Target, the bacterial pyruvoyl-dependent arginine decarboxylase AaxB: MMPTPELYTLVAAAAEGEKGLTAFDQALLKAGVGNVNLITVSSILPPGAEFVEELEIPPGSLLPIAYGSITSSQPGAIIAAAVAVGIGPDNNEYGVIMEFSGHCTRQEAEDEVKQMVTEAFQYRGRELKEIKVASVEHRVVRCGSVFAGIPLWYK

Starting minibinder, 69 residues: QRWEIYVADPNQVPNVVRQLVGPDHQDEVEIDRRDEGDTIYLYVSYRGRRFEAVWKADTRIMHVTEVPV

Predicted starting complex, target first:
């Protein structure tokens, strides 16, 4: 149905909006994934997927992505989202993607996803060489949303 | 098999289903759409395969499931 993605990156953004869905939509736009439809993928980075700093995704595409998000309308609330990908010594092996969001600081969200990736590699008996992380924290003013994701794409 | 898709515009829901189910032959994807309040239900057939989808306005999330024939 869909081919295996060959590229990935990490994105994170926060936004305010008048309503939860408009705050979320604005966060997607700031993260560079707001003009596409998002299809959620599982926690596996395809074998041989190449990291790039930016992806060029045509508007209206069906974009494979792993992401975490939380939206809050509580003024003063601290919300955060983080994603991480764990990579072993052999780039031709699959990687592991984890995501987390909550009422927490950016550091707390990062610590959680890093632990999840570390545990995923330990359970699989694989050596973890590198963790790439993207995260964001936001103090809610009226209605805020945070988004962190690992979009996957094609050459 | 199951998919979870964020679709911001309800008017694009059928097009997204066609892209998912039959990307190379989107005109062959048959969709029976039924709206009940803020929920869109889709009953989908493509080359002998059947799918059901539900999109909800409060989340803008569509869940798609391939079902047995």

The site centres on the target strand from Asn37 to Thr40, flanked by a helix bearing Leu21, Phe24 and Leu28, and by Leu62 and nearby loops. The binder's first strand pairs with it through backbone hydrogen bonds, Glu4 to target Thr40 and Tyr6 to target Leu38. All structures and binding effects here are computed estimates that experiments would have to confirm.

Once tryptophan 3 to tyrosine and proline 23 to tryptophan are introduced, the predicted interaction strengthens. Tyr3 keeps the old contact with target Ile39. Loop residue Pro23 only grazes target Met1, whereas Trp23 lies against Met1, Met2 and Pro3. That added surface plausibly outweighs a hydrogen bond lost between Glu4 and target Thr40, though neither replacement is tested alone. This variant becomes the incumbent, the design on which further replacements are made.

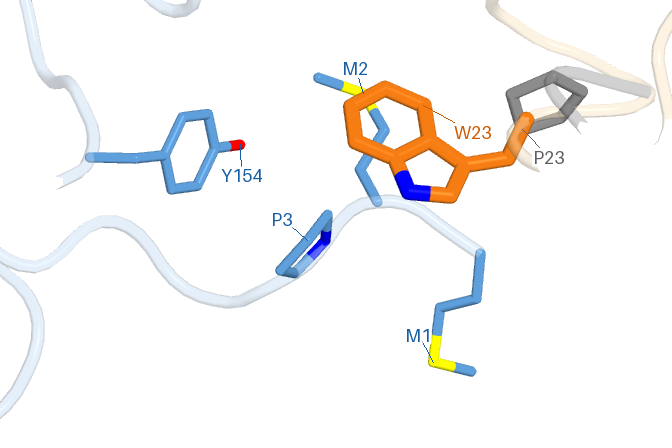
Proline 23 to tryptophan, with the old side chain gray, the new one orange, and target Met1, Met2, Pro3 and Tyr154 blue. In every panel, a dashed line is a polar contact in that particular model; some don't hold up in repeat predictions, and the text doesn't count them.

Carrying isoleucine 5 to serine and arginine 60 to asparagine, the binder is predicted to bind far worse than the incumbent. Ile5 rests on target Ile39 and Arg60 on target Leu21, but the variant cannot be placed reliably. Short polar side chains probably cover these hydrophobic residues poorly.

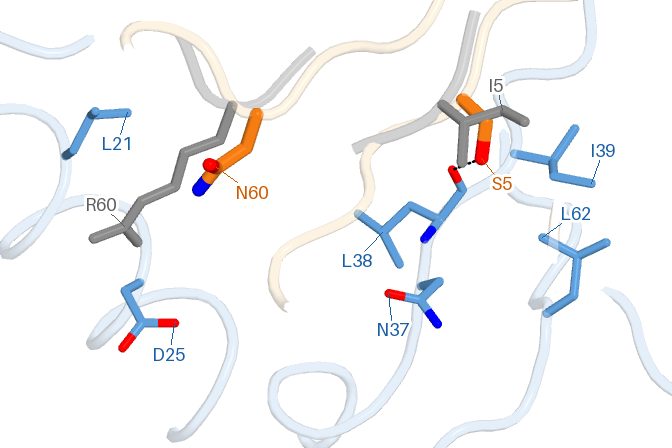
Isoleucine 5 to serine and arginine 60 to asparagine, near target Leu21, Ile39 and Leu62.

Checked in silico, tyrosine 6 to valine with arginine 60 to glutamate looks like a major downgrade. No dependable binding arrangement emerges. Valine presumably cannot span target Phe24, Leu28 and Leu38 as the ring does, and glutamate brings negative charge near target Asp25.

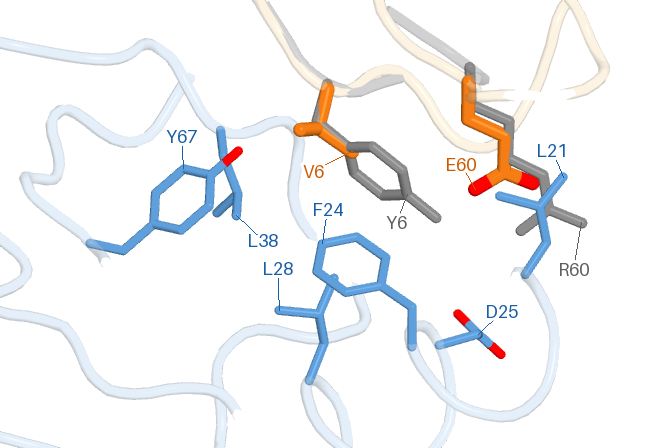
Tyrosine 6 to valine and arginine 60 to glutamate, near target Leu21, Phe24, Asp25 and Leu28.

If valine 16 to alanine and arginine 34 to glutamate were made, binding would be expected to improve. Ala16, in the binder's helix, only brushes target Asn37, where valine sits snugly, and position 34 stays off the interface. Leu20 leaves target Leu62, but Ile5 gains it, Val7 meets target Asn37, and Gln19 hydrogen-bonds to the backbone of target Gly60. The smaller residue may let the helix settle differently. Both replacements are carried forward.

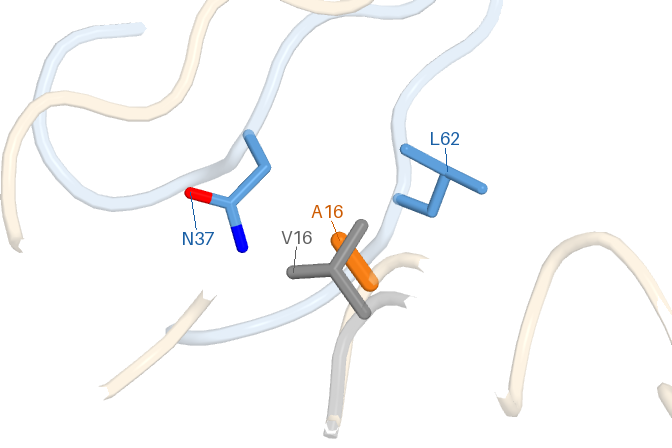
Valine 16 to alanine, near target Asn37 and Leu62.

Once glutamine 19 to leucine and leucine 20 to isoleucine are introduced, the modelled interaction weakens sharply. Gln19 hydrogen-bonds to the backbone of target Gly60 and Leu62; leucine still touches Leu62 but has no amide for bonding, a likely cost. Ile20 gives up target Met1, while Ile5 loses target Leu62 and Trp23 loses target Tyr154.

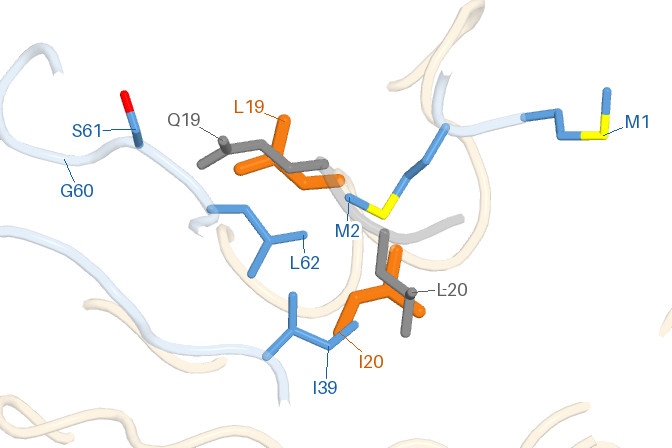
Glutamine 19 to leucine and leucine 20 to isoleucine, near target Met1, Gly60 and Leu62.

With leucine 20 to valine and arginine 60 to alanine, the binder is severely impaired in predicted binding. Position 20 moves from target Met1 to Ile39, and Ala60 still touches target Leu21. Gln19's bonds to the target backbone and Ile5's contact with target Leu62 disappear, suggesting a displaced helix.

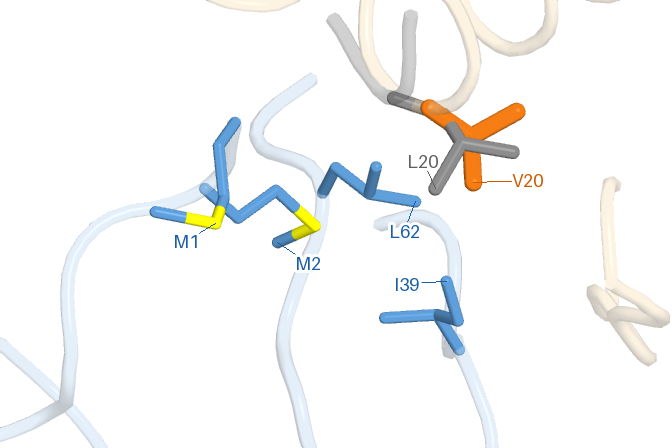
Leucine 20 to valine, near target Met1, Ile39 and Leu62.

In silico, tryptophan 23 to glutamate with valine 44 to isoleucine looks like a downgrade. Glu23 touches target Met1 and bonds to its backbone, and binder Phe51 also reaches Met1. These gains apparently fail to repay the loss of tryptophan's contacts with target Met2, Pro3 and Tyr154. Position 44 has no lasting target contact either way.

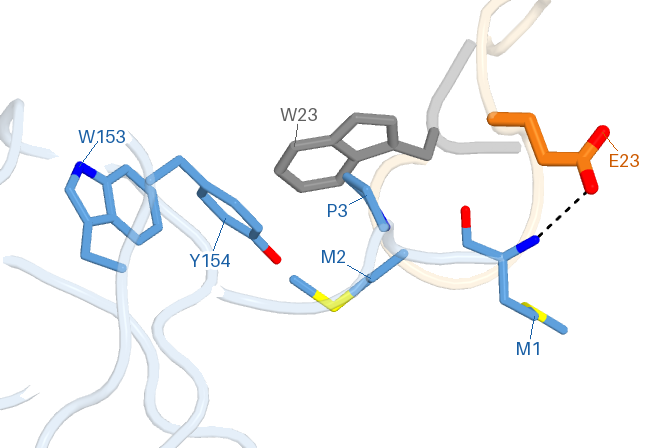
Tryptophan 23 to glutamate, near target Met1, Met2, Pro3 and Tyr154.

If asparagine 15 to glutamate and valine 21 to phenylalanine were made, binding would be expected to suffer badly. Position 15 loses a faint contact with target Gly60. Phe21 turns a glancing contact with target Met1 into close packing and a backbone hydrogen bond, and Glu4 gains a bond to target Thr40. However, Ile5's packing and Gln19's bond at target Leu62 are lost, as is Trp23's contact with target Met2, and these may matter more.

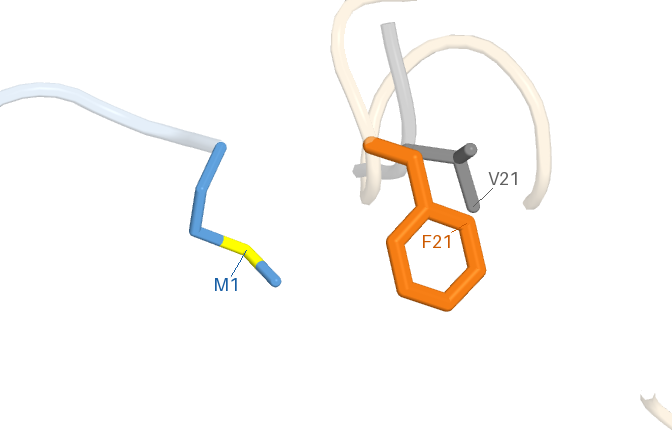
Valine 21 to phenylalanine, near target Met1.

Once tryptophan 23 to isoleucine and arginine 49 to tyrosine are introduced, the computed interaction weakens. Ile23 reaches target Met1 instead of Met2, Pro3 and Tyr154, and Tyr49 loses arginine's light touch on Met1. Hydrophobicity alone seems a poor substitute for the broad ring.

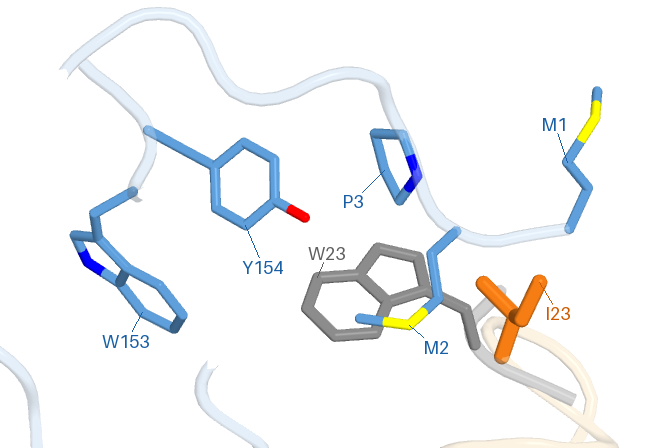
Tryptophan 23 to isoleucine, near target Met1, Met2, Pro3 and Tyr154.

Carrying glutamine 19 to asparagine and valine 21 to phenylalanine, the binder falls far below the incumbent in predicted binding. Its placement becomes uncertain. Asparagine may be too short to reach the backbone of target Gly60 and Leu62, but Phe21, present in an earlier poor variant, could equally be responsible.

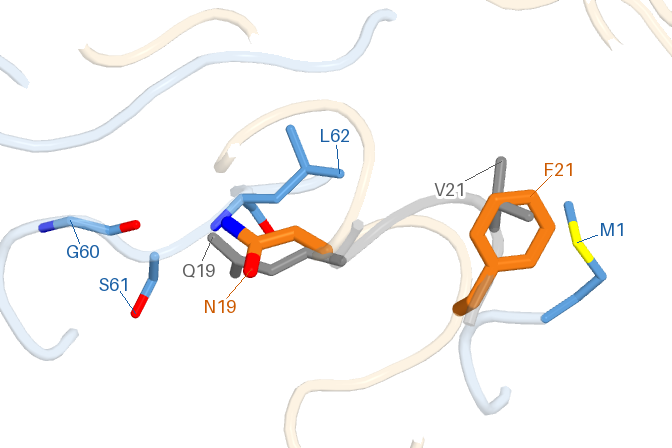
Glutamine 19 to asparagine and valine 21 to phenylalanine, overlaid on the incumbent's pose near target Met1, Gly60, Ser61 and Leu62.

Checked computationally, tyrosine 46 to phenylalanine with threonine 65 to valine looks like a wash. Each removes a hydroxyl from a strand position that has no persistent target contact before or after. The incumbent stays.

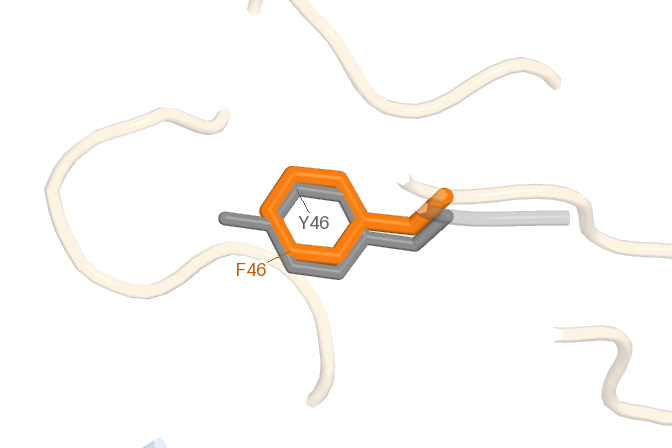
Tyrosine 46 to phenylalanine, with no target residue close enough to draw.

If proline 14 to glutamate and aspartate 58 to glutamate were made, binding would be expected to improve. The contacts do not explain why: position 14 remains off the interface, and position 58 still only skims target Leu21. Both replacements join the incumbent.

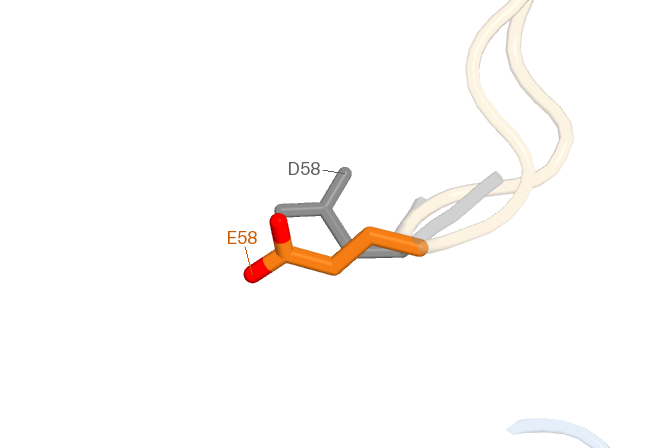
Aspartate 58 to glutamate, with no target residue close enough to draw.

Once glutamate 4 to glycine and leucine 20 to isoleucine are introduced, the predicted interaction weakens greatly. The variant has no trustworthy placement. Flexible glycine may loosen the strand paired with target Thr40, while isoleucine may again disturb the contact with target Met1.

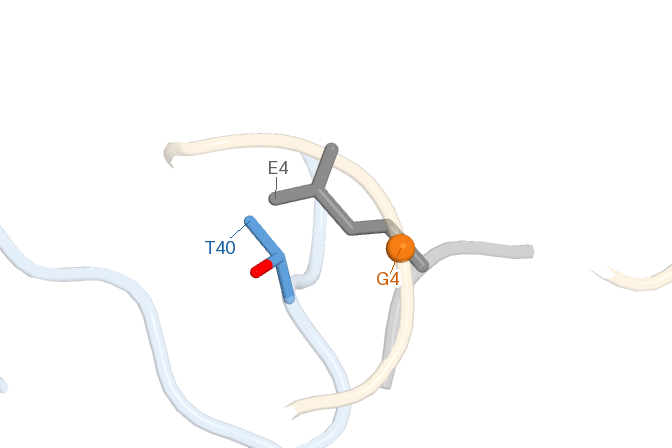
Glutamate 4 to glycine, near target Thr40.

With isoleucine 5 to tryptophan and glutamine 19 to tyrosine, the binder is heavily impaired in modelled binding. No convincing complex results. Tryptophan could crowd target Ile39 and Leu62, and tyrosine is unlikely to reproduce glutamine's bonds to the target backbone.

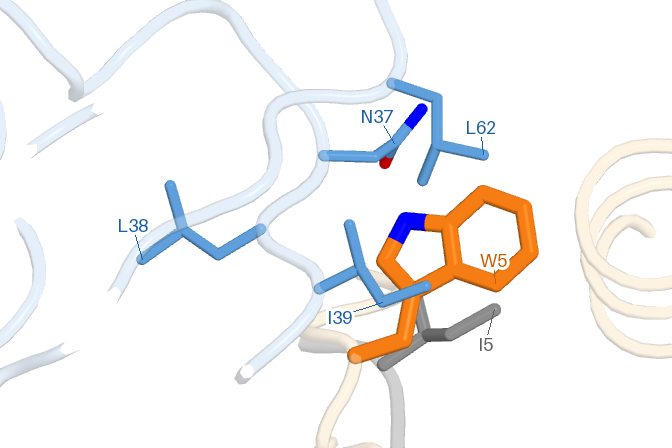
Isoleucine 5 to tryptophan, near target Ile39 and Leu62.

In silico, tyrosine 3 to leucine with isoleucine 5 to tyrosine looks like a steep downgrade. The binding geometry is again uncertain. The variant removes a ring from target Met1 and Ile39 and adds one by Ile39 and Leu62, where there may be too little room.

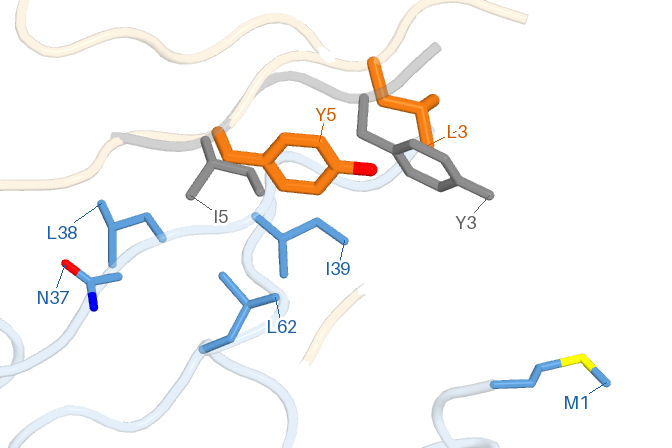
Tyrosine 3 to leucine and isoleucine 5 to tyrosine, near target Met1, Ile39 and Leu62.

If isoleucine 5 to valine and tyrosine 6 to isoleucine were made, predicted binding would be seriously compromised. Val5 keeps target Ile39 but loses Leu62. Ile6 retains the backbone bond and contacts with target Phe24 and Leu38, but trades Leu28 for Tyr67. Strand pairing seems insufficient without side chains of the proper reach.

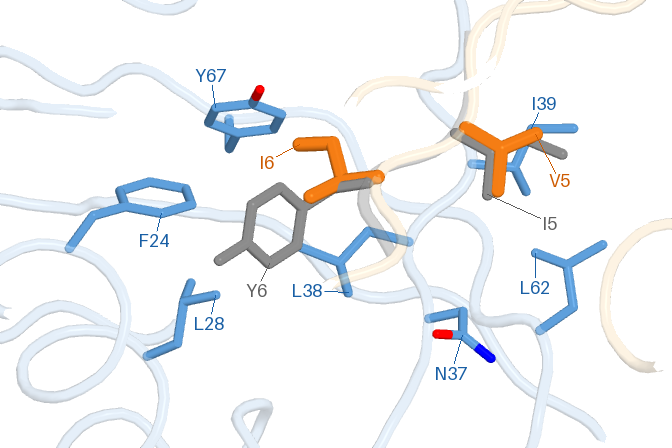
Isoleucine 5 to valine and tyrosine 6 to isoleucine, near target Phe24, Leu28, Ile39, Leu62 and Tyr67.

Once alanine 8 to threonine and arginine 60 to tyrosine are introduced, the computed interaction weakens drastically. Position 8 still grazes target Asp25 and Asn37, and position 60 still rests on target Leu21, so the contacts leave the drop unexplained.

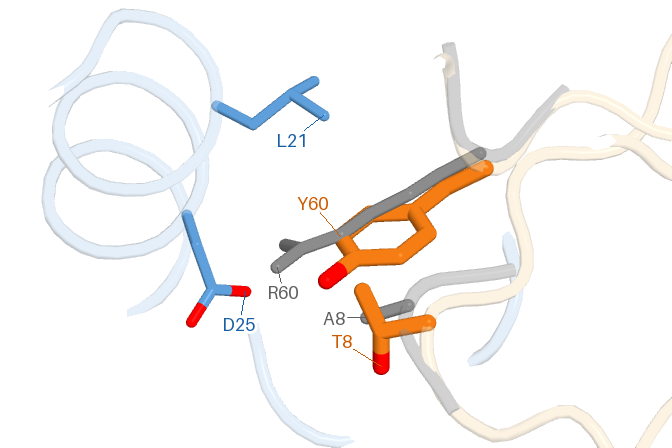
Alanine 8 to threonine and arginine 60 to tyrosine, near target Leu21 and Asp25.

Carrying glutamate 4 to asparagine and glutamine 12 to valine, the binder is predicted to bind much worse than the incumbent. Asn4 preserves the backbone bond to target Thr40, and position 12 loses only a marginal contact with target Gly60. Neither change clearly accounts for the result.

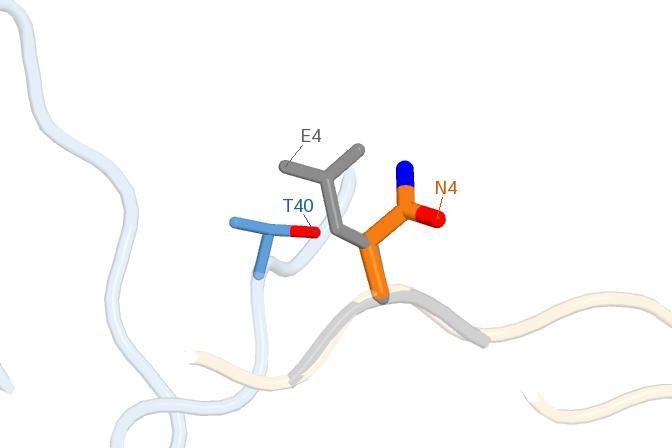
Glutamate 4 to asparagine, near target Thr40.

Checked in silico, glutamate 4 to tyrosine with arginine 60 to tyrosine looks like a downgrade. The backbone bond to target Thr40 and the contact with target Leu21 both survive. Lost charges might matter, but the contacts show no cause.

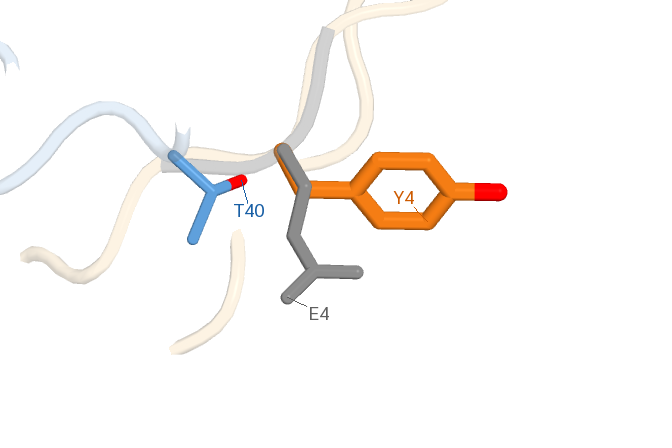
Glutamate 4 to tyrosine, near target Thr40.

The best design overall carries tryptophan 3 to tyrosine, proline 14 to glutamate, valine 16 to alanine, proline 23 to tryptophan, arginine 34 to glutamate and aspartate 58 to glutamate. It is predicted to bind far better than the start, with a confidently modelled interface.

Final sequence: QRYEIYVADPNQVENAVRQLVGWDHQDEVEIDREDEGDTIYLYVSYRGRRFEAVWKAETRIMHVTEVPV

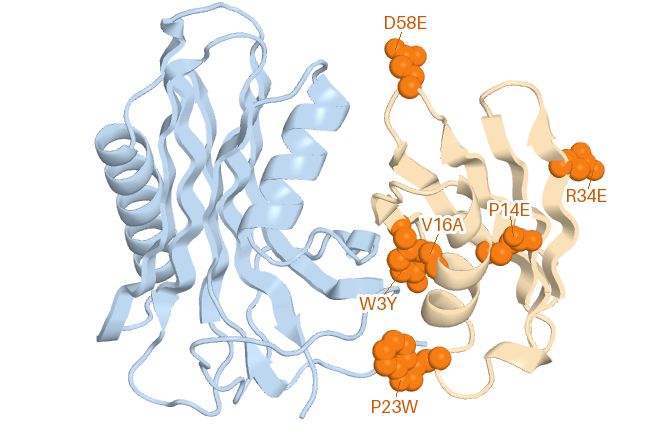
The final complex, with the target pale blue, the binder pale orange and side chains that differ from the start as orange spheres.

The predictions favor a binder strand paired with target Leu38 and Thr40 and bearing well-fitted side chains: an aromatic at position 3 against target Met1 and Ile39, isoleucine at 5 against Ile39 and Leu62, and tyrosine at 6 across Phe24, Leu28 and Leu38, with Val7 beside target Asn37. In and beyond the helix, they favor a small residue at 16, glutamine at 19 for the backbone of target Gly60 and Leu62, leucine at 20 on target Met1, and a broad ring at 23 over target Met2, Pro3 and Tyr154. Glu4 and Arg60, the latter on target Leu21, are worth keeping, since every variant replacing either fares worse.

Because replacements come in pairs, these individual preferences are inferences. They argue against shrinking or enlarging Ile5, removing the rings at 6 or 23, placing a beta-branched residue at 20, and gaining contact with target Met1 at the expense of the contacts around target Leu62.